# Interface changes in a minibinder against PilZ

The target is the pilus assembly protein PilZ from Alteromonadaceae.

Target sequence: MEAIPLEFRSVQDLYKSYMAFLPEGGLFIETSRQYEMEYELELDVLVPNAIDSLKVTGKVCWINPVSASSATPQGIGVVFTEDKQHLKDRIETMLGGLLNSSEPTFTM

Starting binder sequence: GELEAFIRFNRAVLAYLEEWEAAGGELSEEFLAEFRRVLRELAEELRPYFSEEQIRRLINRIVFGLFVKYYREQGVPDEEIERLFEEWLRRN

Predicted complex (target, then binder):
Amino acid sequence: MEAIPLEFRSVQDLYKSYMAFLPEGGLFIETSRQYEMEYELELDVLVPNAIDSLKVTGKVCWINPVSASSATPQGIGVVFTEDKQHLKDRIETMLGGLLNSSEPTFTM
Amino acid sequence: GELEAFIRFNRAVLAYLEEWEAAGGELSEEFLAEFRRVLRELAEELRPYFSEEQIRRLINRIVFGLFVKYYREQGVPDEEIERLFEEWLRRN
């Protein structure tokens, strides 16, 4: 299974990538690599100010359909499918009130 | 639910653009009007889960991405691409 390391240096970066509209949670990943829909992979995620990363299993649920500007970077959305280390809860705790923000993210 | 609708929308858009590229990838006013109409039809499944503003923003991002893809291949500077897209939005 492919593993992708992700590092988020700020809560704002995390907000832009987080797919809060999915009940399972998900992250947008900036990449030029080609993936197929529903491809299974592991994310190794370092949230802001953390010492240790958290791992989650997910699958591709979004492929950015066109070349992107800086506002819509090339990449994929990954929905969490197996979250044994509770990454979703950790992200949502860190985002806090931002979960209710209407500001655009990289997906919605 | 939300995930299935999101996946179906994205698959349909990807398939549509793949056919467009295979057919020559011309960016005409007629194509853009049809593409936006098709995107709105495909997005009907998203309406139970997303606001009209979210859906409009998603569609506009897709169309803008297409402007960038098409015009960069022709050497058009990004500032001009943004102007072309804004003019298109104003007319449409």

All structures and outcomes described here come from computation, not from measurement.

## 1. Mutant L58Y

L58Y, in binder helix 3, is predicted to boost binding. Leu58 rests against target Trp62 and Met108. Tyrosine keeps the Met108 contact and hydrogen-bonds to Trp62, suggesting that this site suits a ring with a polar tip. The mutant becomes the reference, the best design so far, on which further changes are made.

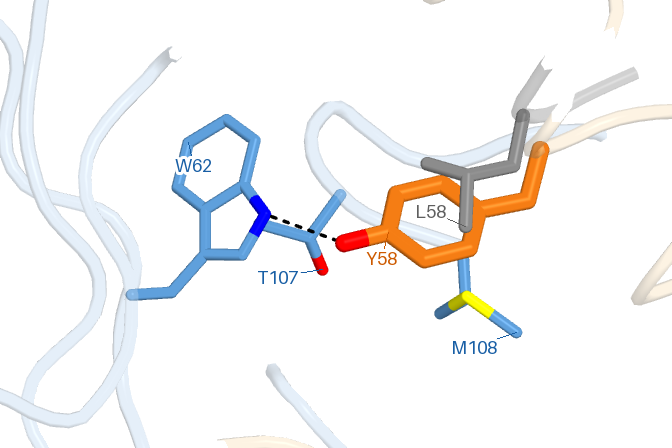
L58Y, with the old side chain gray, the new one orange, and target Trp62, Thr107 and Met108 blue. Here and below, any dashes link polar atoms that lie close in one sampled model; a bond that most other predictions lack is treated as absent in the text.

## 2. Mutant N10R

With N10R in helix 1, computed binding goes down sharply. Binder Asn10 lies against target Trp62 and hydrogen-bonds to the Ile63 backbone. Arginine may be too long for this site, but the mutant cannot be placed reliably on the target, so its contacts are unknown.

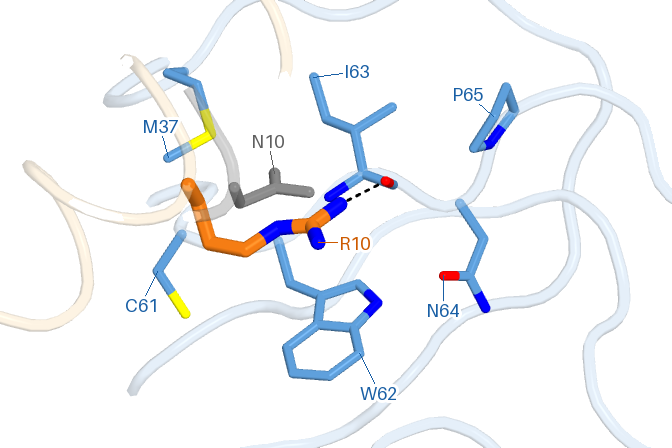
N10R beside target Met37, Trp62 and Ile63.

## 3. Mutant L14F

L14F, also in helix 1, is predicted to diminish binding greatly. Leucine contacts target Ile63 and Pro65, whereas phenylalanine only grazes Pro65. Binder Asn10 also trades its bond to the target Ile63 backbone for one to Trp62, so the rigid ring may disturb its neighbor. Leu14 stays.

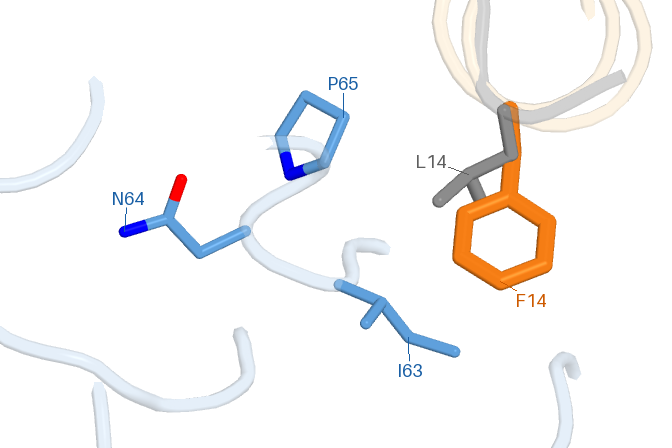
L14F near target Ile63, Asn64 and Pro65.

## 4. Mutant R57E

Computed binding goes down with R57E in helix 3. Binder Arg57 hydrogen-bonds to the backbone of target Ser102 and Met108 and leans on Pro104. Glutamate makes no lasting contact, probably because it is shorter and cannot donate hydrogen bonds to backbone carbonyls. The reference keeps arginine.

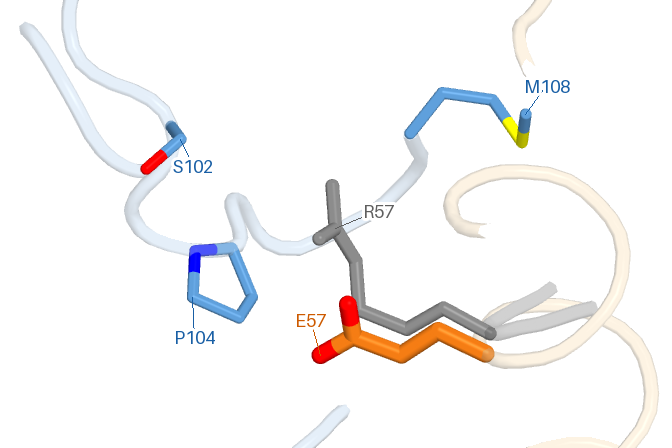
R57E with target Ser102, Pro104 and Met108.

## 5. Mutant N10R/V63I

N10R/V63I, spanning helices 1 and 3, is predicted to diminish binding severely. In the reference, binder Asn10 bonds to the target Ile63 backbone, while binder Val63 has no stable contact. The mutant's placement is again unreliable. N10R alone has the same effect, so arginine is the likely cause, and V63I offers no rescue.

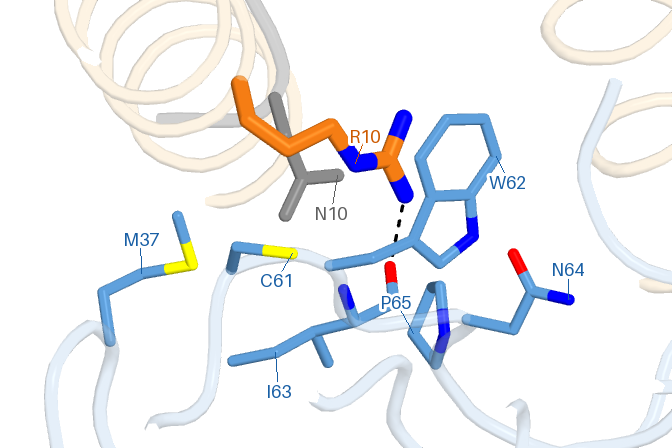
The N10R change among target Cys61, Trp62, Ile63 and Asn64.

## 6. Mutant G65N/K69R

For G65N/K69R in helix 3, computed binding goes down steeply. Binder Gly65 and Lys69 only brush the target loop around Val66 and Ser67. Asparagine adds a hydrogen bond to target Asn64 and arginine meets Val66, but binder Leu3 loses target Leu22 and Cys61. Extra bulk at this loop may unseat helix 1, although the two changes cannot be separated here.

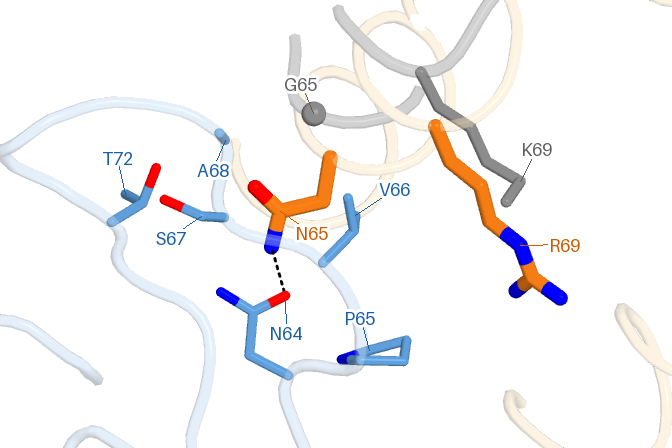
G65N/K69R alongside target Asn64, Val66 and Ser67.

## 7. Mutant I62Y

The helix 3 change I62Y is predicted to diminish binding strongly. Binder Ile62 lightly touches target Pro65 and Val66. Tyrosine presses against target Trp62 and Pro65 and hydrogen-bonds to the tryptophan. However, binder Leu3 loses target Leu22 and Cys61, and binder Phe6 loses Met108, suggesting that the ring fits only at the expense of existing packing.

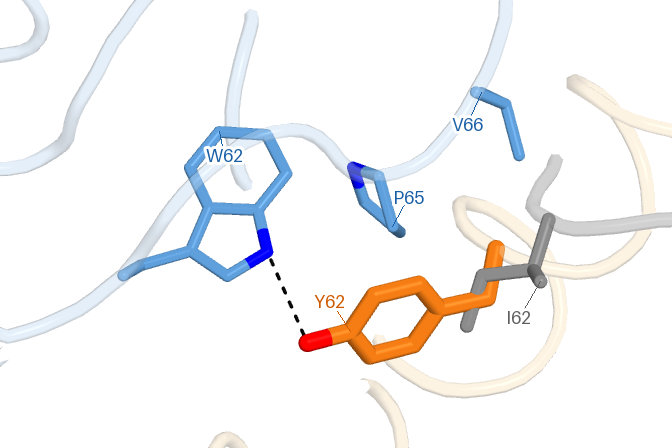
I62Y facing target Trp62, Pro65 and Val66.

## 8. Mutant G65H

G65H in helix 3 sends computed binding far down. Where glycine hardly meets the target, histidine contacts Asn64, Val66 and Thr72 and bonds to the Val66 backbone. Binder Leu3 again loses target Leu22 and Cys61, and binder Glu2 nears the like-charged target Glu24. Glycine's small size probably lets the binder sit properly.

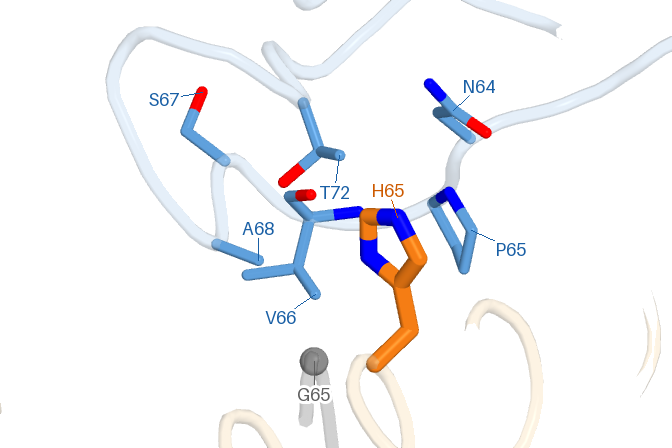
G65H with target Asn64, Val66 and Thr72.

## 9. Mutant R11Q

R11Q in helix 1 leaves computed binding essentially unchanged. Binder Arg11 lies against target Met37 and forms a salt bridge with Glu38. Glutamine keeps only the Met37 contact, so the charge pair appears to contribute little. The reference remains the L58Y design.

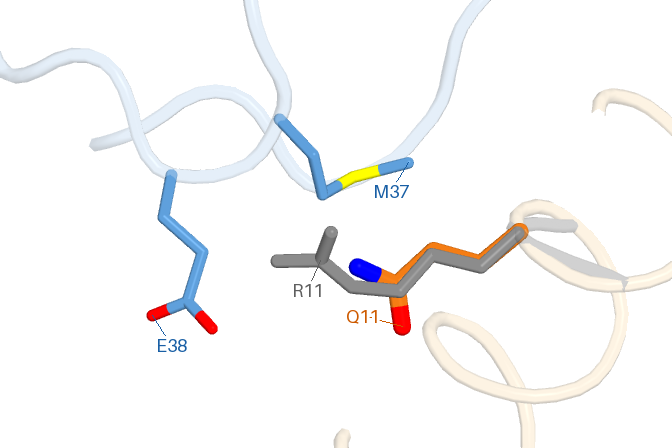
R11Q next to target Met37 and Glu38.

## 10. Mutant N10V

Computed binding goes down markedly with N10V in helix 1. Valine contacts target Met37 in place of Trp62 and Ile63, and the binder shifts, losing contacts at its own Leu3 and Phe6. Together with N10R, this suggests that the position needs a compact polar side chain able to bond to the target backbone.

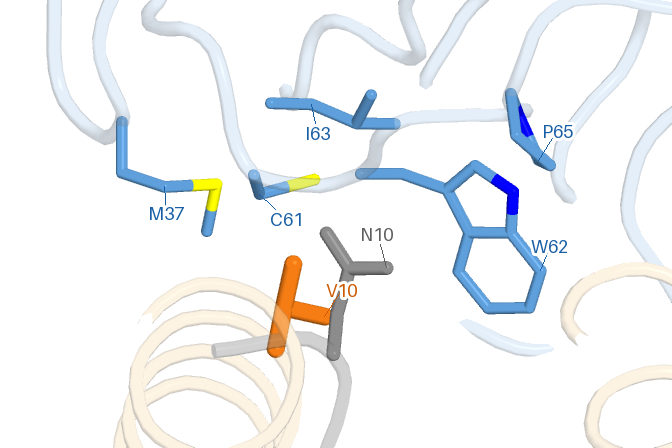
N10V amid target Met37, Trp62 and Ile63.

## 11. Mutant K69I

K69I, in helix 3, is predicted to diminish binding. Lysine skims target Ser67, and isoleucine is just as marginal at Val66, so these contacts explain little. The cost may be indirect, since binder Arg61, Phe64 and Val68 lose target Ala71, Ser69 and Ser67, respectively.

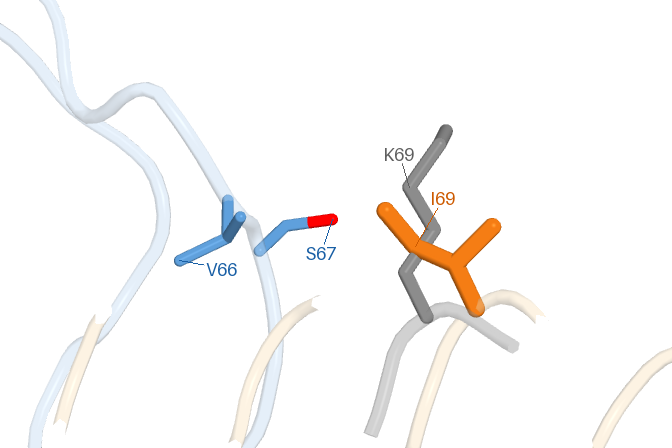
K69I near target Val66 and Ser67.

## 12. Mutant R11K/L17Y

With R11K/L17Y in helix 1, computed binding goes down sharply. Lysine preserves arginine's contact with target Met37 and salt bridge to Glu38, while tyrosine keeps leucine's contact with target Pro65 and adds Val66. Yet binder Asn10 loses its bond to target Ile63, and binder Leu3 loses packing. Since position 11 tolerates glutamine, the bulky tyrosine is the likelier cause, but it is not tested alone.

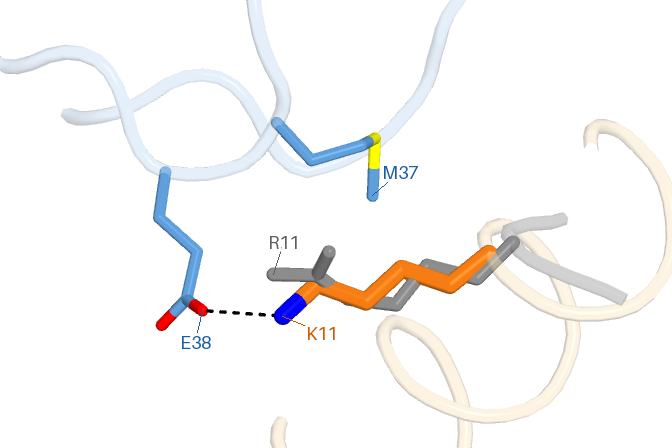
The R11K change beside target Met37 and Glu38.

## 13. Mutant L3I/R57E

L3I/R57E, in helices 1 and 3, is predicted to diminish binding greatly. Binder Leu3 nestles among target Leu22, Cys61 and Val79, but isoleucine reaches only Val79. Glutamate again gives up arginine's backbone bonds. The drop exceeds that of R57E alone, suggesting that isoleucine's branching fits this hydrophobic patch less well.

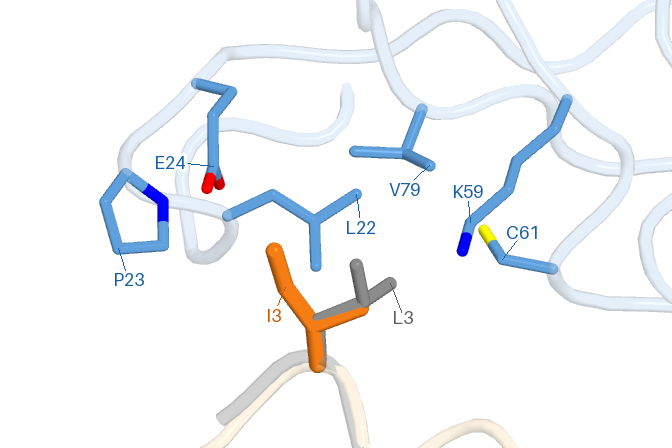
The L3I change with target Leu22, Cys61 and Val79.

## 14. Mutant E2D/L66F

Computed binding goes down steeply for E2D/L66F. In helix 1, aspartate keeps glutamate's contact with target Pro23 but sits near the negative Glu24. In helix 3, phenylalanine covers target Pro65 and Val66, where leucine only grazes Val66. Binder Leu3 and Phe6 both lose contacts. Charge repulsion, crowding or both could be responsible, and neither change is kept.

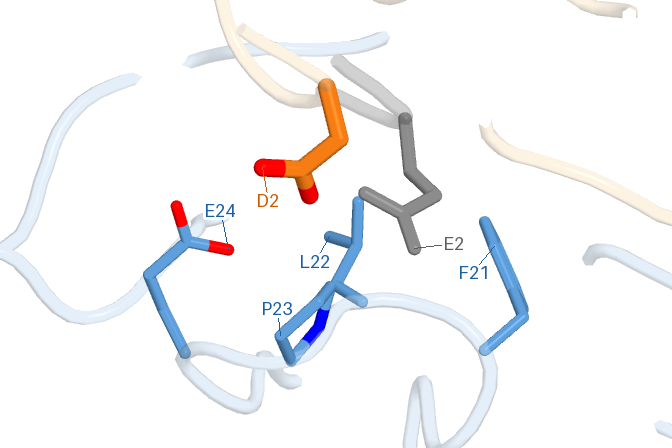
The E2D change near target Pro23 and Glu24.

## 15. Mutant F6Y/I7V

F6Y/I7V in helix 1 is predicted to boost binding. Tyrosine retains phenylalanine's packing against target Met19, Phe21 and Trp62, gives up Cys61 and Met108, and hydrogen-bonds to Trp62 and the Thr107 backbone. Valine, like isoleucine, contacts target Met37 and Cys61. The new bonds are a plausible explanation, but neither change is tested alone. Both join L58Y in the reference.

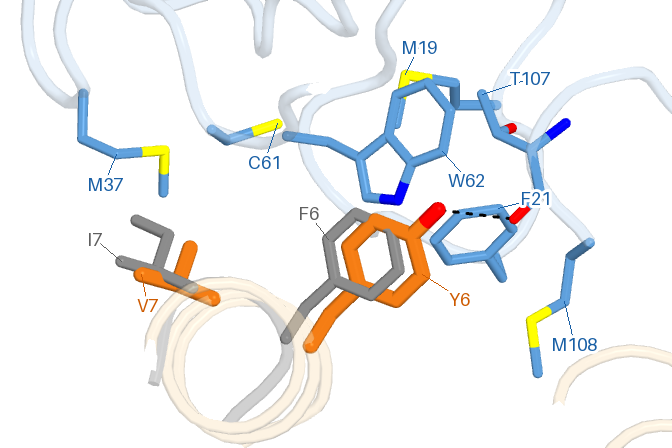
F6Y/I7V with target Met19, Phe21, Met37, Cys61, Trp62 and Thr107.

## 16. Mutant G65I

Against the new reference, G65I in helix 3 is predicted to diminish binding strongly. Isoleucine replaces glycine's faint contacts with packing against target Val66 and Thr72, while binder Leu3, Asn10 and Val13 lose contacts with target Cys61, Ile63 and Pro65, respectively. As with asparagine and histidine, added bulk seems to displace helix 1.

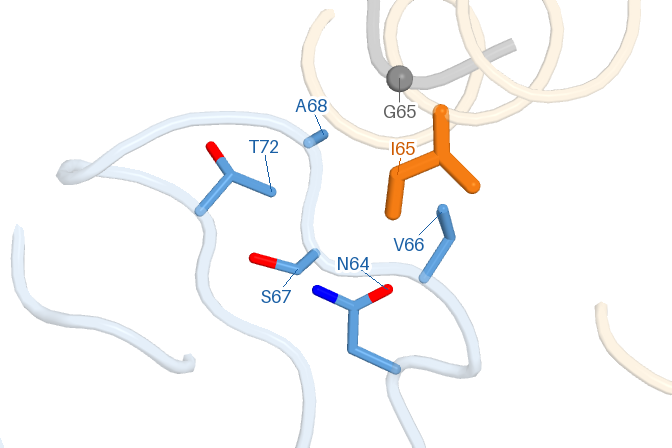
G65I beside target Val66, Ser67 and Thr72.

## The final design and what PilZ favors

The best design overall is L58Y/F6Y/I7V. It has a confidently modelled interface and is predicted to bind better than the starting design.

Final binder sequence: GELEAYVRFNRAVLAYLEEWEAAGGELSEEFLAEFRRVLRELAEELRPYFSEEQIRRYINRIVFGLFVKYYREQGVPDEEIERLFEEWLRRN

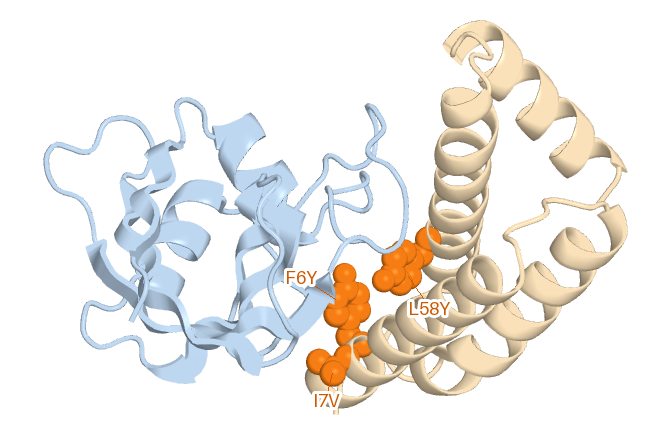
The final complex, with the target pale blue, the binder pale orange and the L58Y/F6Y/I7V side chains as orange spheres.

The predictions favor hydrophobic packing combined with well-placed hydrogen bonds around target Trp62. On the binder, this means tyrosine at 58 and tyrosine at 6, the latter alongside valine at 7. Binder Asn10 supplies a short polar side chain for the target Ile63 backbone, and binder Arg57 a long hydrogen-bond donor for the target's C-terminal backbone. Leucine suits binder positions 3 and 14, while the salt bridge at 11 appears dispensable.

The predictions disfavor arginine or valine at binder position 10, glutamate at 57, isoleucine at 69, and the aromatic replacements tried at 14 and 62. They also favor keeping glycine at 65 and avoiding extra bulk against the target loop around Pro65 and Val66, where new contacts repeatedly come with lost packing in helix 1.